# Mutating a nanobody against an autophagy-related protein

The target, an autophagy-related protein: MAKSSFKLEHPLERRQAESGRIREKYPDRVPVIVEKAERSDIPDIDKKKYLVPSDLTVVQFVYVVRKRIKLSAEKAIFVFVKNTLPPTAALMSAIYEENKDEDGFLYMTYSGENTFGSP

The starting nanobody: AVQLQASGGGFVQPGGSLRLSCAASGFTVSDNSMGWFRQAPGKEREFVSSIISVVNFTNYADSVKGRFTISRDNSKNTVYLQMNSLRAEDTATYYCAKIEPFSIDEDDNYWGQGTQVTVSS

Modelled complex:
């Protein structure tokens, strides 16, 4: 299984320290790591770390990601949490609390293909 | 070149109102995210409000919710901060900024010159 490059590049202790500082300073926001799925031909994202308002919805954050990677309006994007598509109307805070990593970050992976559940 | 000119500050009594304006040049406010920040003497600069244009999302610091409203006029390339029910603790220099949505650091921000707001009887 391919691992997050953010996790490979940064030791757990340092990731935990960073997310802890973020949560302490900004309690109404959640720290998110956004990465491209392997082998997807969708454009790369230039920054991986985001500080997201708790009351932003998943669909709103997906639009921010689309804009950041400069994806054409006719192209599809799929954003996964733990290999599952989250409900688009869910709040980012709800997704964070259910799915945060042991390091305190929420990890999201984007792809141009809906490969969810496909062998 | 990116330029931001904040204006509309002044002296006002507690309970009063002011509207701050931030005229932008070098970029289009409708395509970008904008924020208001403030700094009182002896304090760190703090977030006040932002508008994330791509999703038309507004966000406010808890201390100003219900009293301040961020808005924009795309035809004038200008962002506004309507400040109602002003309190002495709102006294600060107010800055507008072009921001990156949800960026953790401020390295990507472009800052305007500030405008002074003083709330005093």
């Amino acid at each position: 299984m391919a691992k997050s490059s953010f996790k490979l590049e940064h030791p757990l202790e340092r990731r935990q320290a960073e997310s802890g500082r973020i949560r302490e300073k900004y309690p109404d926001r959640v720290p998110v790591i956004v990465e491209k799925a392997e082998r997807s031909d969708i454009p790369d994202i230039d920054k991986k770390k985001y500080l997201v308002p708790s009351d932003l919805t998943v669909v709103q954050f997906v639009y921010v990601v689309r804009k950041r990677i400069k994806l054409s309006a006719e192209k599809a994007i799929f954003v996964f949490v733990k290999n599952t598509l989250p409900p688009t109307a869910a709040l980012m805070s709800a997704i964070y609390e259910e799915n945060k990593d042991e390091d305190g970050f929420l990890y999201m992976t984007y792809s141009g293909e809906n490969t969810f559940g496909s062998p | 070149a990116v330029q931001l000119q904040a204006s509309g500050g002044g002296f006002v009594q507690p309970g009063g109102s002011l509207r701050l304006s931030c005229a932008a040049s070098g970029f289009t406010v409708s395509d970008n995210s904008m924020g208001w920040f403030r700094q009182a003497p002896g304090k760190e600069r703090e977030f006040v409000s932002s508008i994330i244009s791509v999703v038309n999302f507004t966000n406010y610091a808890d201390s100003v919710k219900g009293r301040f409203t961020i808005s924009r006029d795309n035809s004038k390339n200008t962002v506004y901060l309507q400040m109602n029910s002003l309190r002495a603790e709102d006294t600060a220099t107010y800055y507008c900024a072009k921001i990156e949505p949800f960026s953790i650091d401020e390295d990507d921000n472009y800052w305007g010159q500030g405008t002074q707001v003083t709330v005093s009887s």

The site spanned a target strand carrying K49, Y50 and L51, a helix running through Q60 to R68, and the residues around them. The binder's CDR3 loop lay along the strand and reached the helix, while CDR2 met the helix and target P53, D55 and L56. Residues are numbered sequentially along each chain, not by an antibody scheme.

All structures and changes in binding were computed, not measured. Each mutant was made from, and compared with, the current lead, meaning the best design up to that point.

## I104W

Binder I104, in CDR3, rested against target K49, Y50 and L51. Tryptophan brought a predicted gain, and this mutant became the current lead.

W104 kept those contacts, reached target I22, P31 and F105, and hydrogen-bonded to E18. The large indole probably filled a mostly hydrophobic pocket that isoleucine had left open. Binder E44 also gained a salt bridge to target K25.

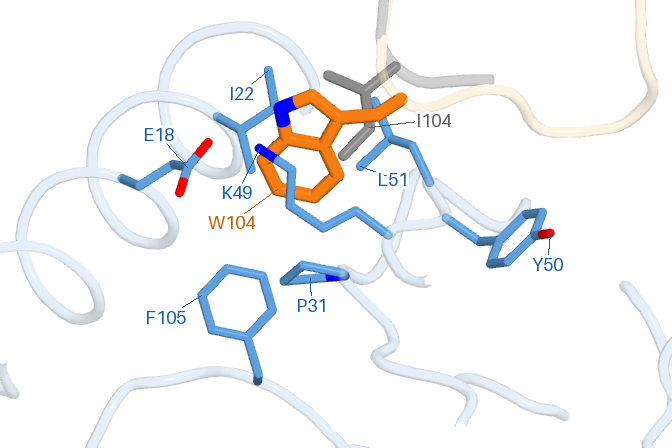
I104W, with the old side chain in gray, the new one in orange, and target residues including E18, I22, P31 and F105 in blue. The close-ups each come from a single predicted structure, whose polar contacts are dashed; the discussion ignores those that don't recur across predictions.

## F57P

In CDR2, F57 lay against target P53, D55 and L56. With proline there, the modelled interaction got much weaker, so F57 stayed.

The mutant could not be placed reliably on the target, leaving no contacts to interpret. Proline may have distorted the backbone as well as removing the aromatic surface.

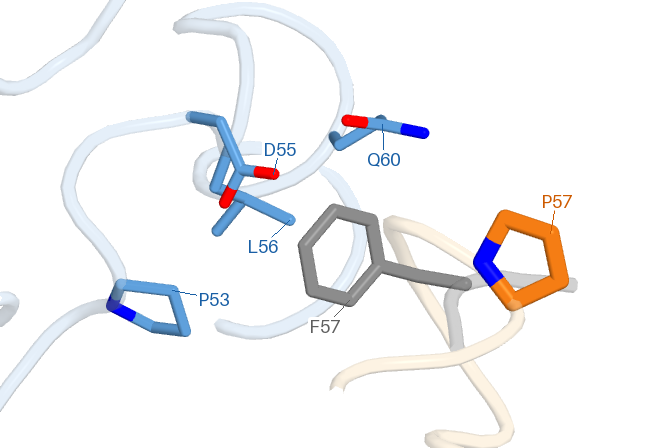
F57P overlaid on the earlier design's pose, beside target P53, D55, L56 and Q60.

## W104R

Binder W104 occupied the pocket lined by target E18, I22, P31 and F105. The arginine mutant was inferior by the score and was dropped.

R104 formed a salt bridge with target E18 but approached the like-charged R21, and the binder shifted. The new charge pair apparently did not make up for the lost hydrophobic contact.

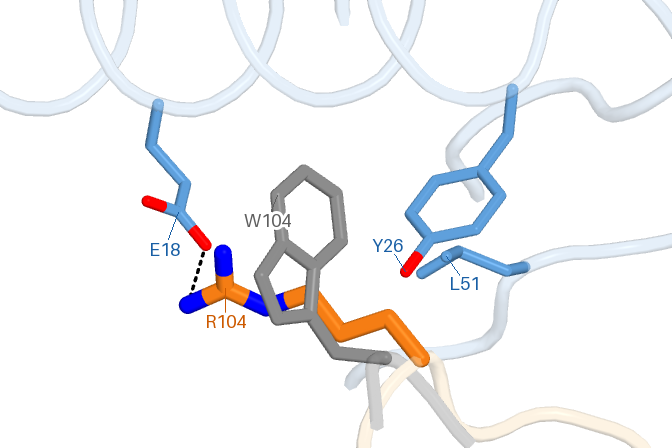
W104R with target E18, Y26 and L51, the old binder overlaid on the new pose.

## F102W and W104Y

Binder F102 touched target V52, P53, L56, F61 and V64 and shared a backbone hydrogen bond with L51, while W104 sat in its own pocket. Changing both rings gave a predicted loss, leaving the lead unchanged.

W102 gained target Y50 but lost V52 and F61, and Y104 no longer reached E18, P31 or F105. Being aromatic was seemingly not enough, although either mutation could have been responsible.

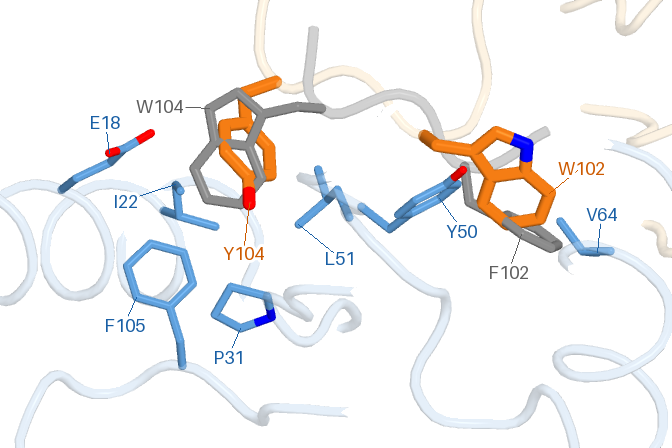
F102W and W104Y among target E18, I22, P31, Y50, L51, V64 and F105.

## F102M

Methionine replaced binder F102, whose ring lay among target P53, L56, F61 and V64. By the model, this mutant was far less likely to bind, and it was discarded.

M102 kept the backbone bond and most neighbours, though not target L56. A flexible chain probably filled this hollow less well than a rigid, flat ring.

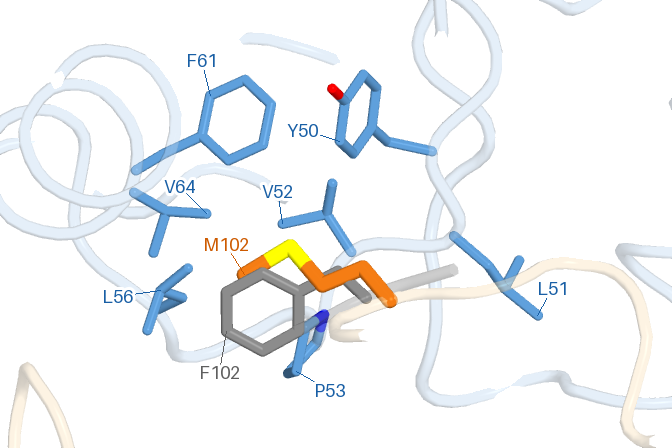
F102M with target Y50, L51, V52, P53, L56, F61 and V64.

## F57Y and S103D

Binder F57 contacted target P53, D55 and L56, whereas S103 only grazed L51. The modelled interaction got stronger, and both mutations entered the current lead.

Y57 kept the ring contacts and added a hydrogen bond to target D55. D103 formed salt bridges with target K47 and R68, while binder E100 lost its bridge to R68. Both new groups suited their neighbours, so the credit could not be divided.

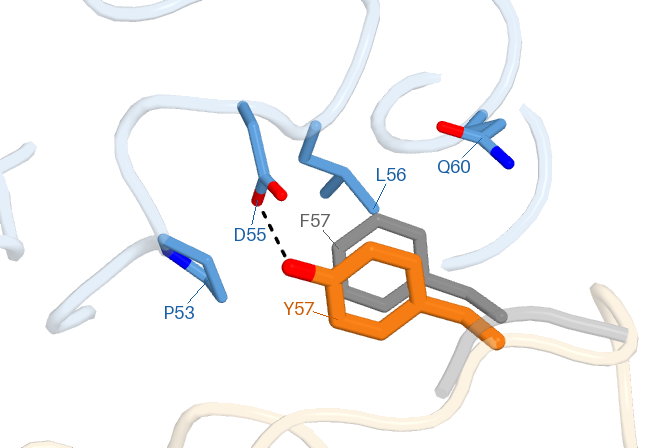
F57Y beside target P53, D55, L56 and Q60.

## V54L, V55I and N59Q

In CDR2, V54 touched target K67, V55 met target Q60 and Y63, and N59 hydrogen-bonded to target R29. The triple mutant was superior by the score and took over as the current lead.

L54 extended to target Y63 and V64, I55 kept the same partners, and Q59 lost the hydrogen bond. Fuller hydrophobic coverage of the helix was a plausible cause, though no mutation was tested alone.

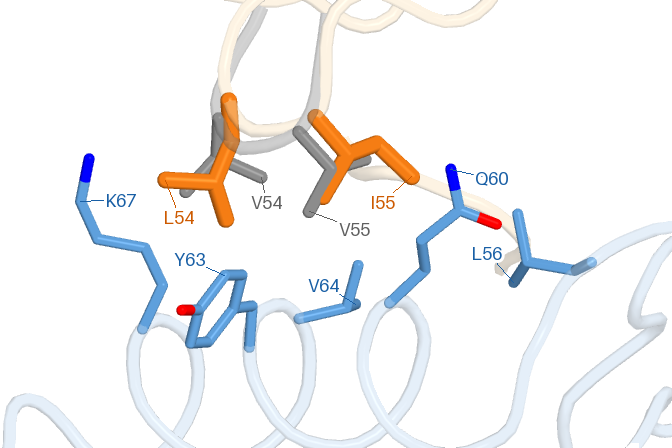
V54L and V55I against target L56, Q60, Y63, V64 and K67.

## Q59N, P101D and W104L

Binder Q59 brushed target R29 and P53, P101 leaned on target V64, and W104 filled its pocket. The predicted loss was large, and none of these mutations was kept.

N59 stayed marginal, D101 found no stable partner, and L104 retained only target I22 and L51. Binder D103 also lost its bridge to target R68. Reduced nonpolar contact along CDR3 probably contributed.

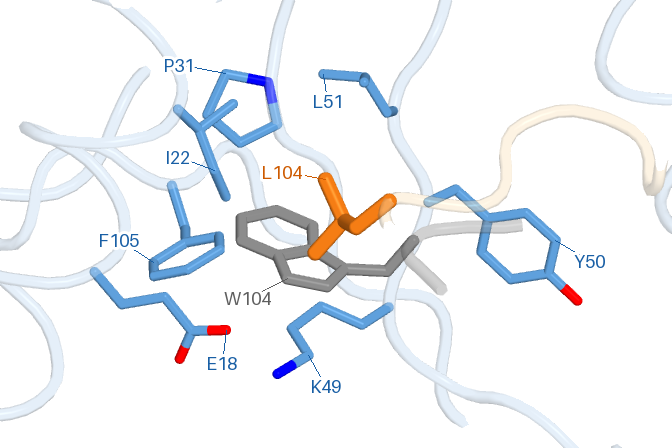
W104L with target residues including I22, P31, L51 and F105.

## Y57R and W104M

Binder Y57 hydrogen-bonded to target D55, and W104 spanned the pocket from target L51 to E18. This pair of mutations made binding less likely, by the model, and the lead stood.

R57 formed a salt bridge with target D55. M104 kept a backbone bond to target K49 but fell short of E18, I22 and F105. Losing either ring may have outweighed the new bridge.

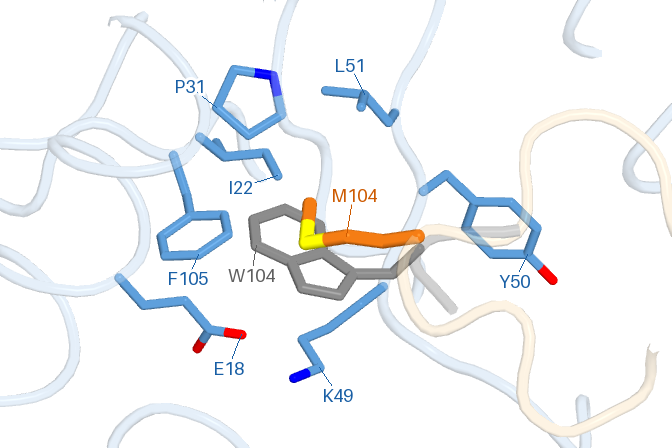
W104M among target E18, I22, P31, K49, Y50, L51 and F105.

## E100W and W104S

In the current lead, E100 again paired with target R68, and W104 lay deep in its pocket. The double mutant was far inferior by the score and was set aside.

W100 touched target R68 without a complementary charge, and S104 met only target K49 and L51. The likely costs were a lost salt bridge and a largely empty pocket.

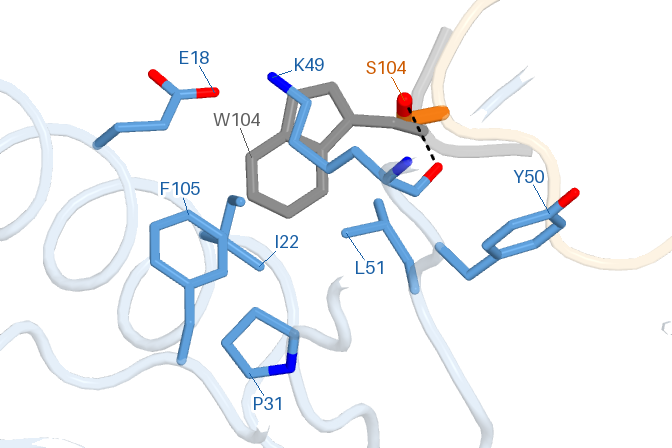
W104S with target residues including I22, K49, L51 and F105.

## F102L

Leucine replaced binder F102, which contacted target P53, L56, F61 and V64. A large predicted loss followed, so phenylalanine remained.

L102 preserved the backbone bond to target L51 and touched V52 but, like methionine, missed L56. This suggested that the hollow favored the ring's shape and reach over hydrophobicity alone.

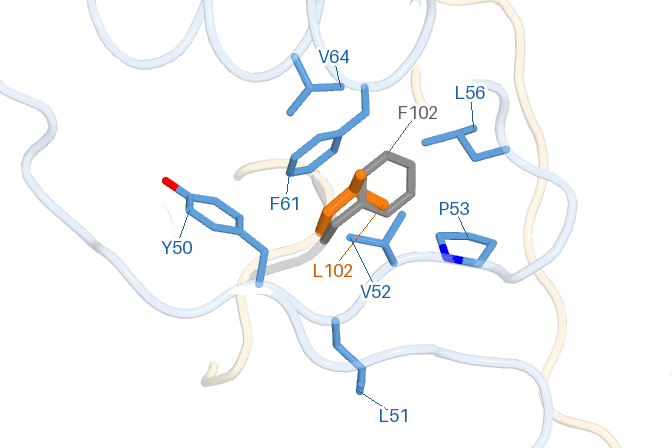
F102L beside target L51, V52, P53, L56, F61 and V64.

## I55L and D103R

Binder I55 touched target Q60 and Y63, and D103 bridged target K47 and R68. With both changed, the modelled interaction weakened, and the mutant was dropped.

L55 kept its partners and added target V64. R103 put positive charge beside target K47 and R68, and binder D105 and D108 lost their bridges to K47. Repulsion was a reasonable explanation, though the charge reversal was not tested separately.

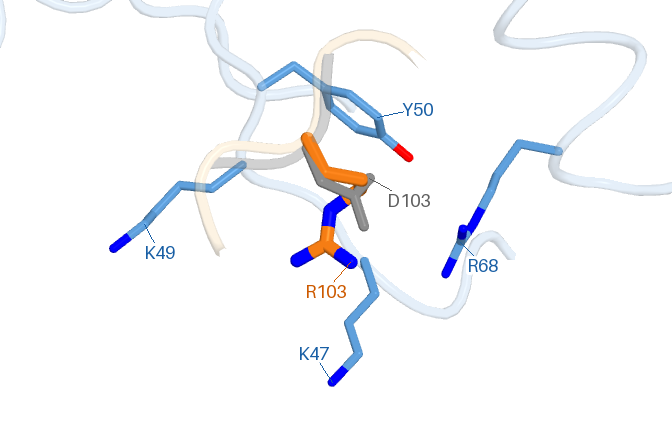
D103R near target K47, K49, Y50 and R68.

## D31P, Y57R and F102L

Binder D31, in CDR1, skimmed target K67. Y57 lay against target P53, D55 and L56, and F102 occupied its hollow. The model made this mutant much less likely to bind, and the lead was retained.

The new proline had no lasting contact, R57 paired with target D55 but left P53, and L102 again missed target L56. F102L alone had produced a large predicted loss, so it may have sufficed here.

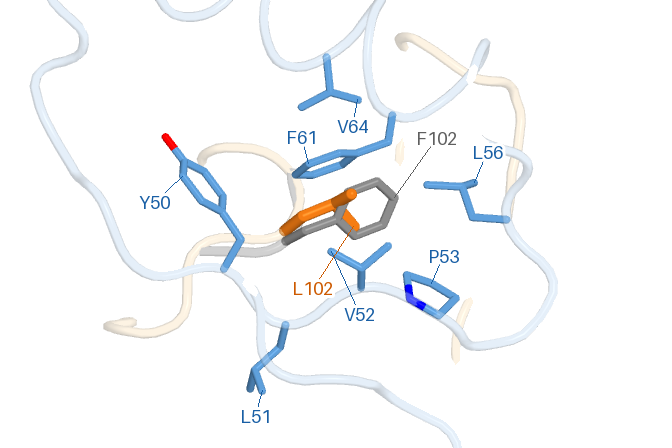
F102L with target residues including P53, L56, F61 and V64.

## P101F and D103V

Binder P101 sat against target V64, while D103 paired with target K47 and R68. The modelled interaction became far weaker, and neither mutation was carried forward.

F101 touched target V64 and R68, but V103 made no consistent contact, and binder D105 lost its bridge to K47. Removing the acid probably hurt, and replacing proline may also have loosened the loop.

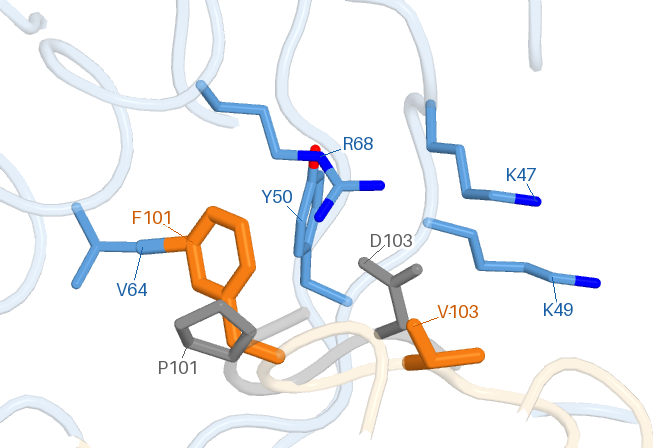
P101F and D103V with target K47, K49, Y50, V64 and R68.

## L54V and W104T

Binder L54 covered target Y63, V64 and K67, and W104 reached across its pocket. Shrinking both caused a large predicted loss, so the lead stayed.

V54 touched only target K67, and T104 only target K49 and L51. Less buried surface in both loops was the likely reason.

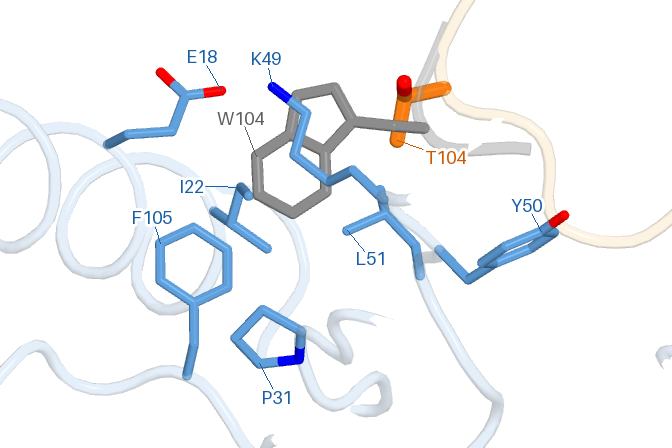
W104T among target E18, I22, P31, K49, Y50, L51 and F105.

## W104Q

Glutamine replaced binder W104, which combined its pocket contacts with a backbone bond to target K49. By the score the mutant was greatly inferior, and it was not kept.

Q104 contacted only target L51. Although binder D31 regained a backbone hydrogen bond to target K67, a smaller, polar side chain appeared to be a poor substitute for the indole.

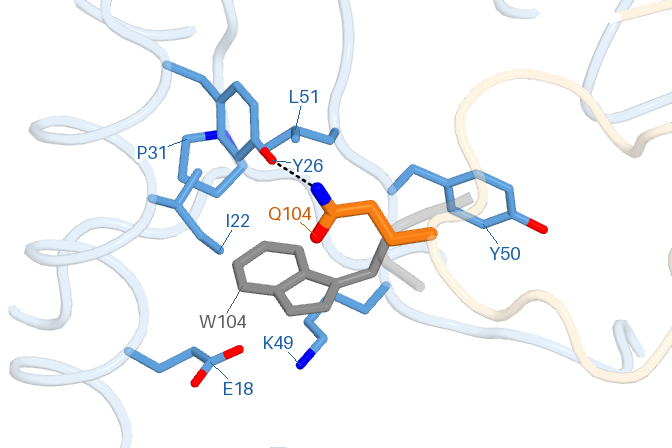
W104Q with target E18, I22, Y26, P31, K49, Y50 and L51.

## The final design

The best design overall: AVQLQASGGGFVQPGGSLRLSCAASGFTVSDNSMGWFRQAPGKEREFVSSIISLINYTQYADSVKGRFTISRDNSKNTVYLQMNSLRAEDTATYYCAKIEPFDWDEDDNYWGQGTQVTVSS

It carried V54L, V55I, F57Y, N59Q, S103D and I104W. Its predicted gain over the starting nanobody was large, and its interface was modelled with confidence.

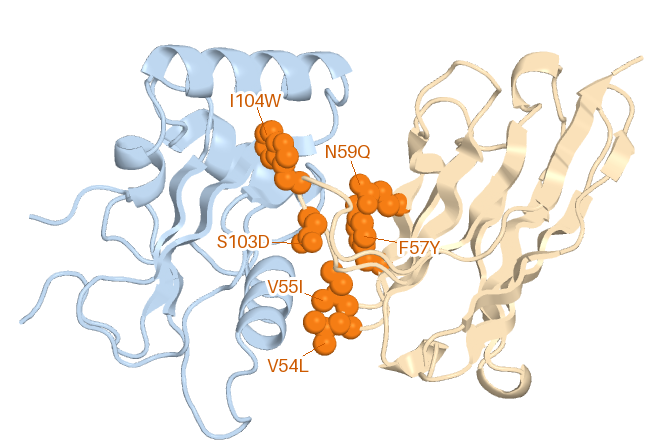
The final complex, with the target pale blue, the binder pale orange and the side chains that differ from the start as orange spheres.

## What this target wants from a binder

The predictions favored two aromatic anchors in CDR3, held along the target strand by backbone hydrogen bonds. Tryptophan suited binder position 104, in the pocket around target E18, I22, P31 and F105. Phenylalanine suited position 102, against target P53, L56, F61 and V64. Every mutant that replaced either anchor showed a predicted loss, though many carried other mutations too.

Around the anchors, the model favored acidic residues facing target K47 and R68, with binder D103 joining E100, D105 and D108. In CDR2, it favored larger aliphatic side chains at 54 and 55 against the helix, and tyrosine at 57 beside target D55. These preferences were less certain because they came from combined mutations.

The predictions argued against smaller or charged residues at binder position 104, leucine or methionine at 102, and proline at 57. More tentatively, they also disfavored replacing P101 or putting a positive or nonpolar residue at 103.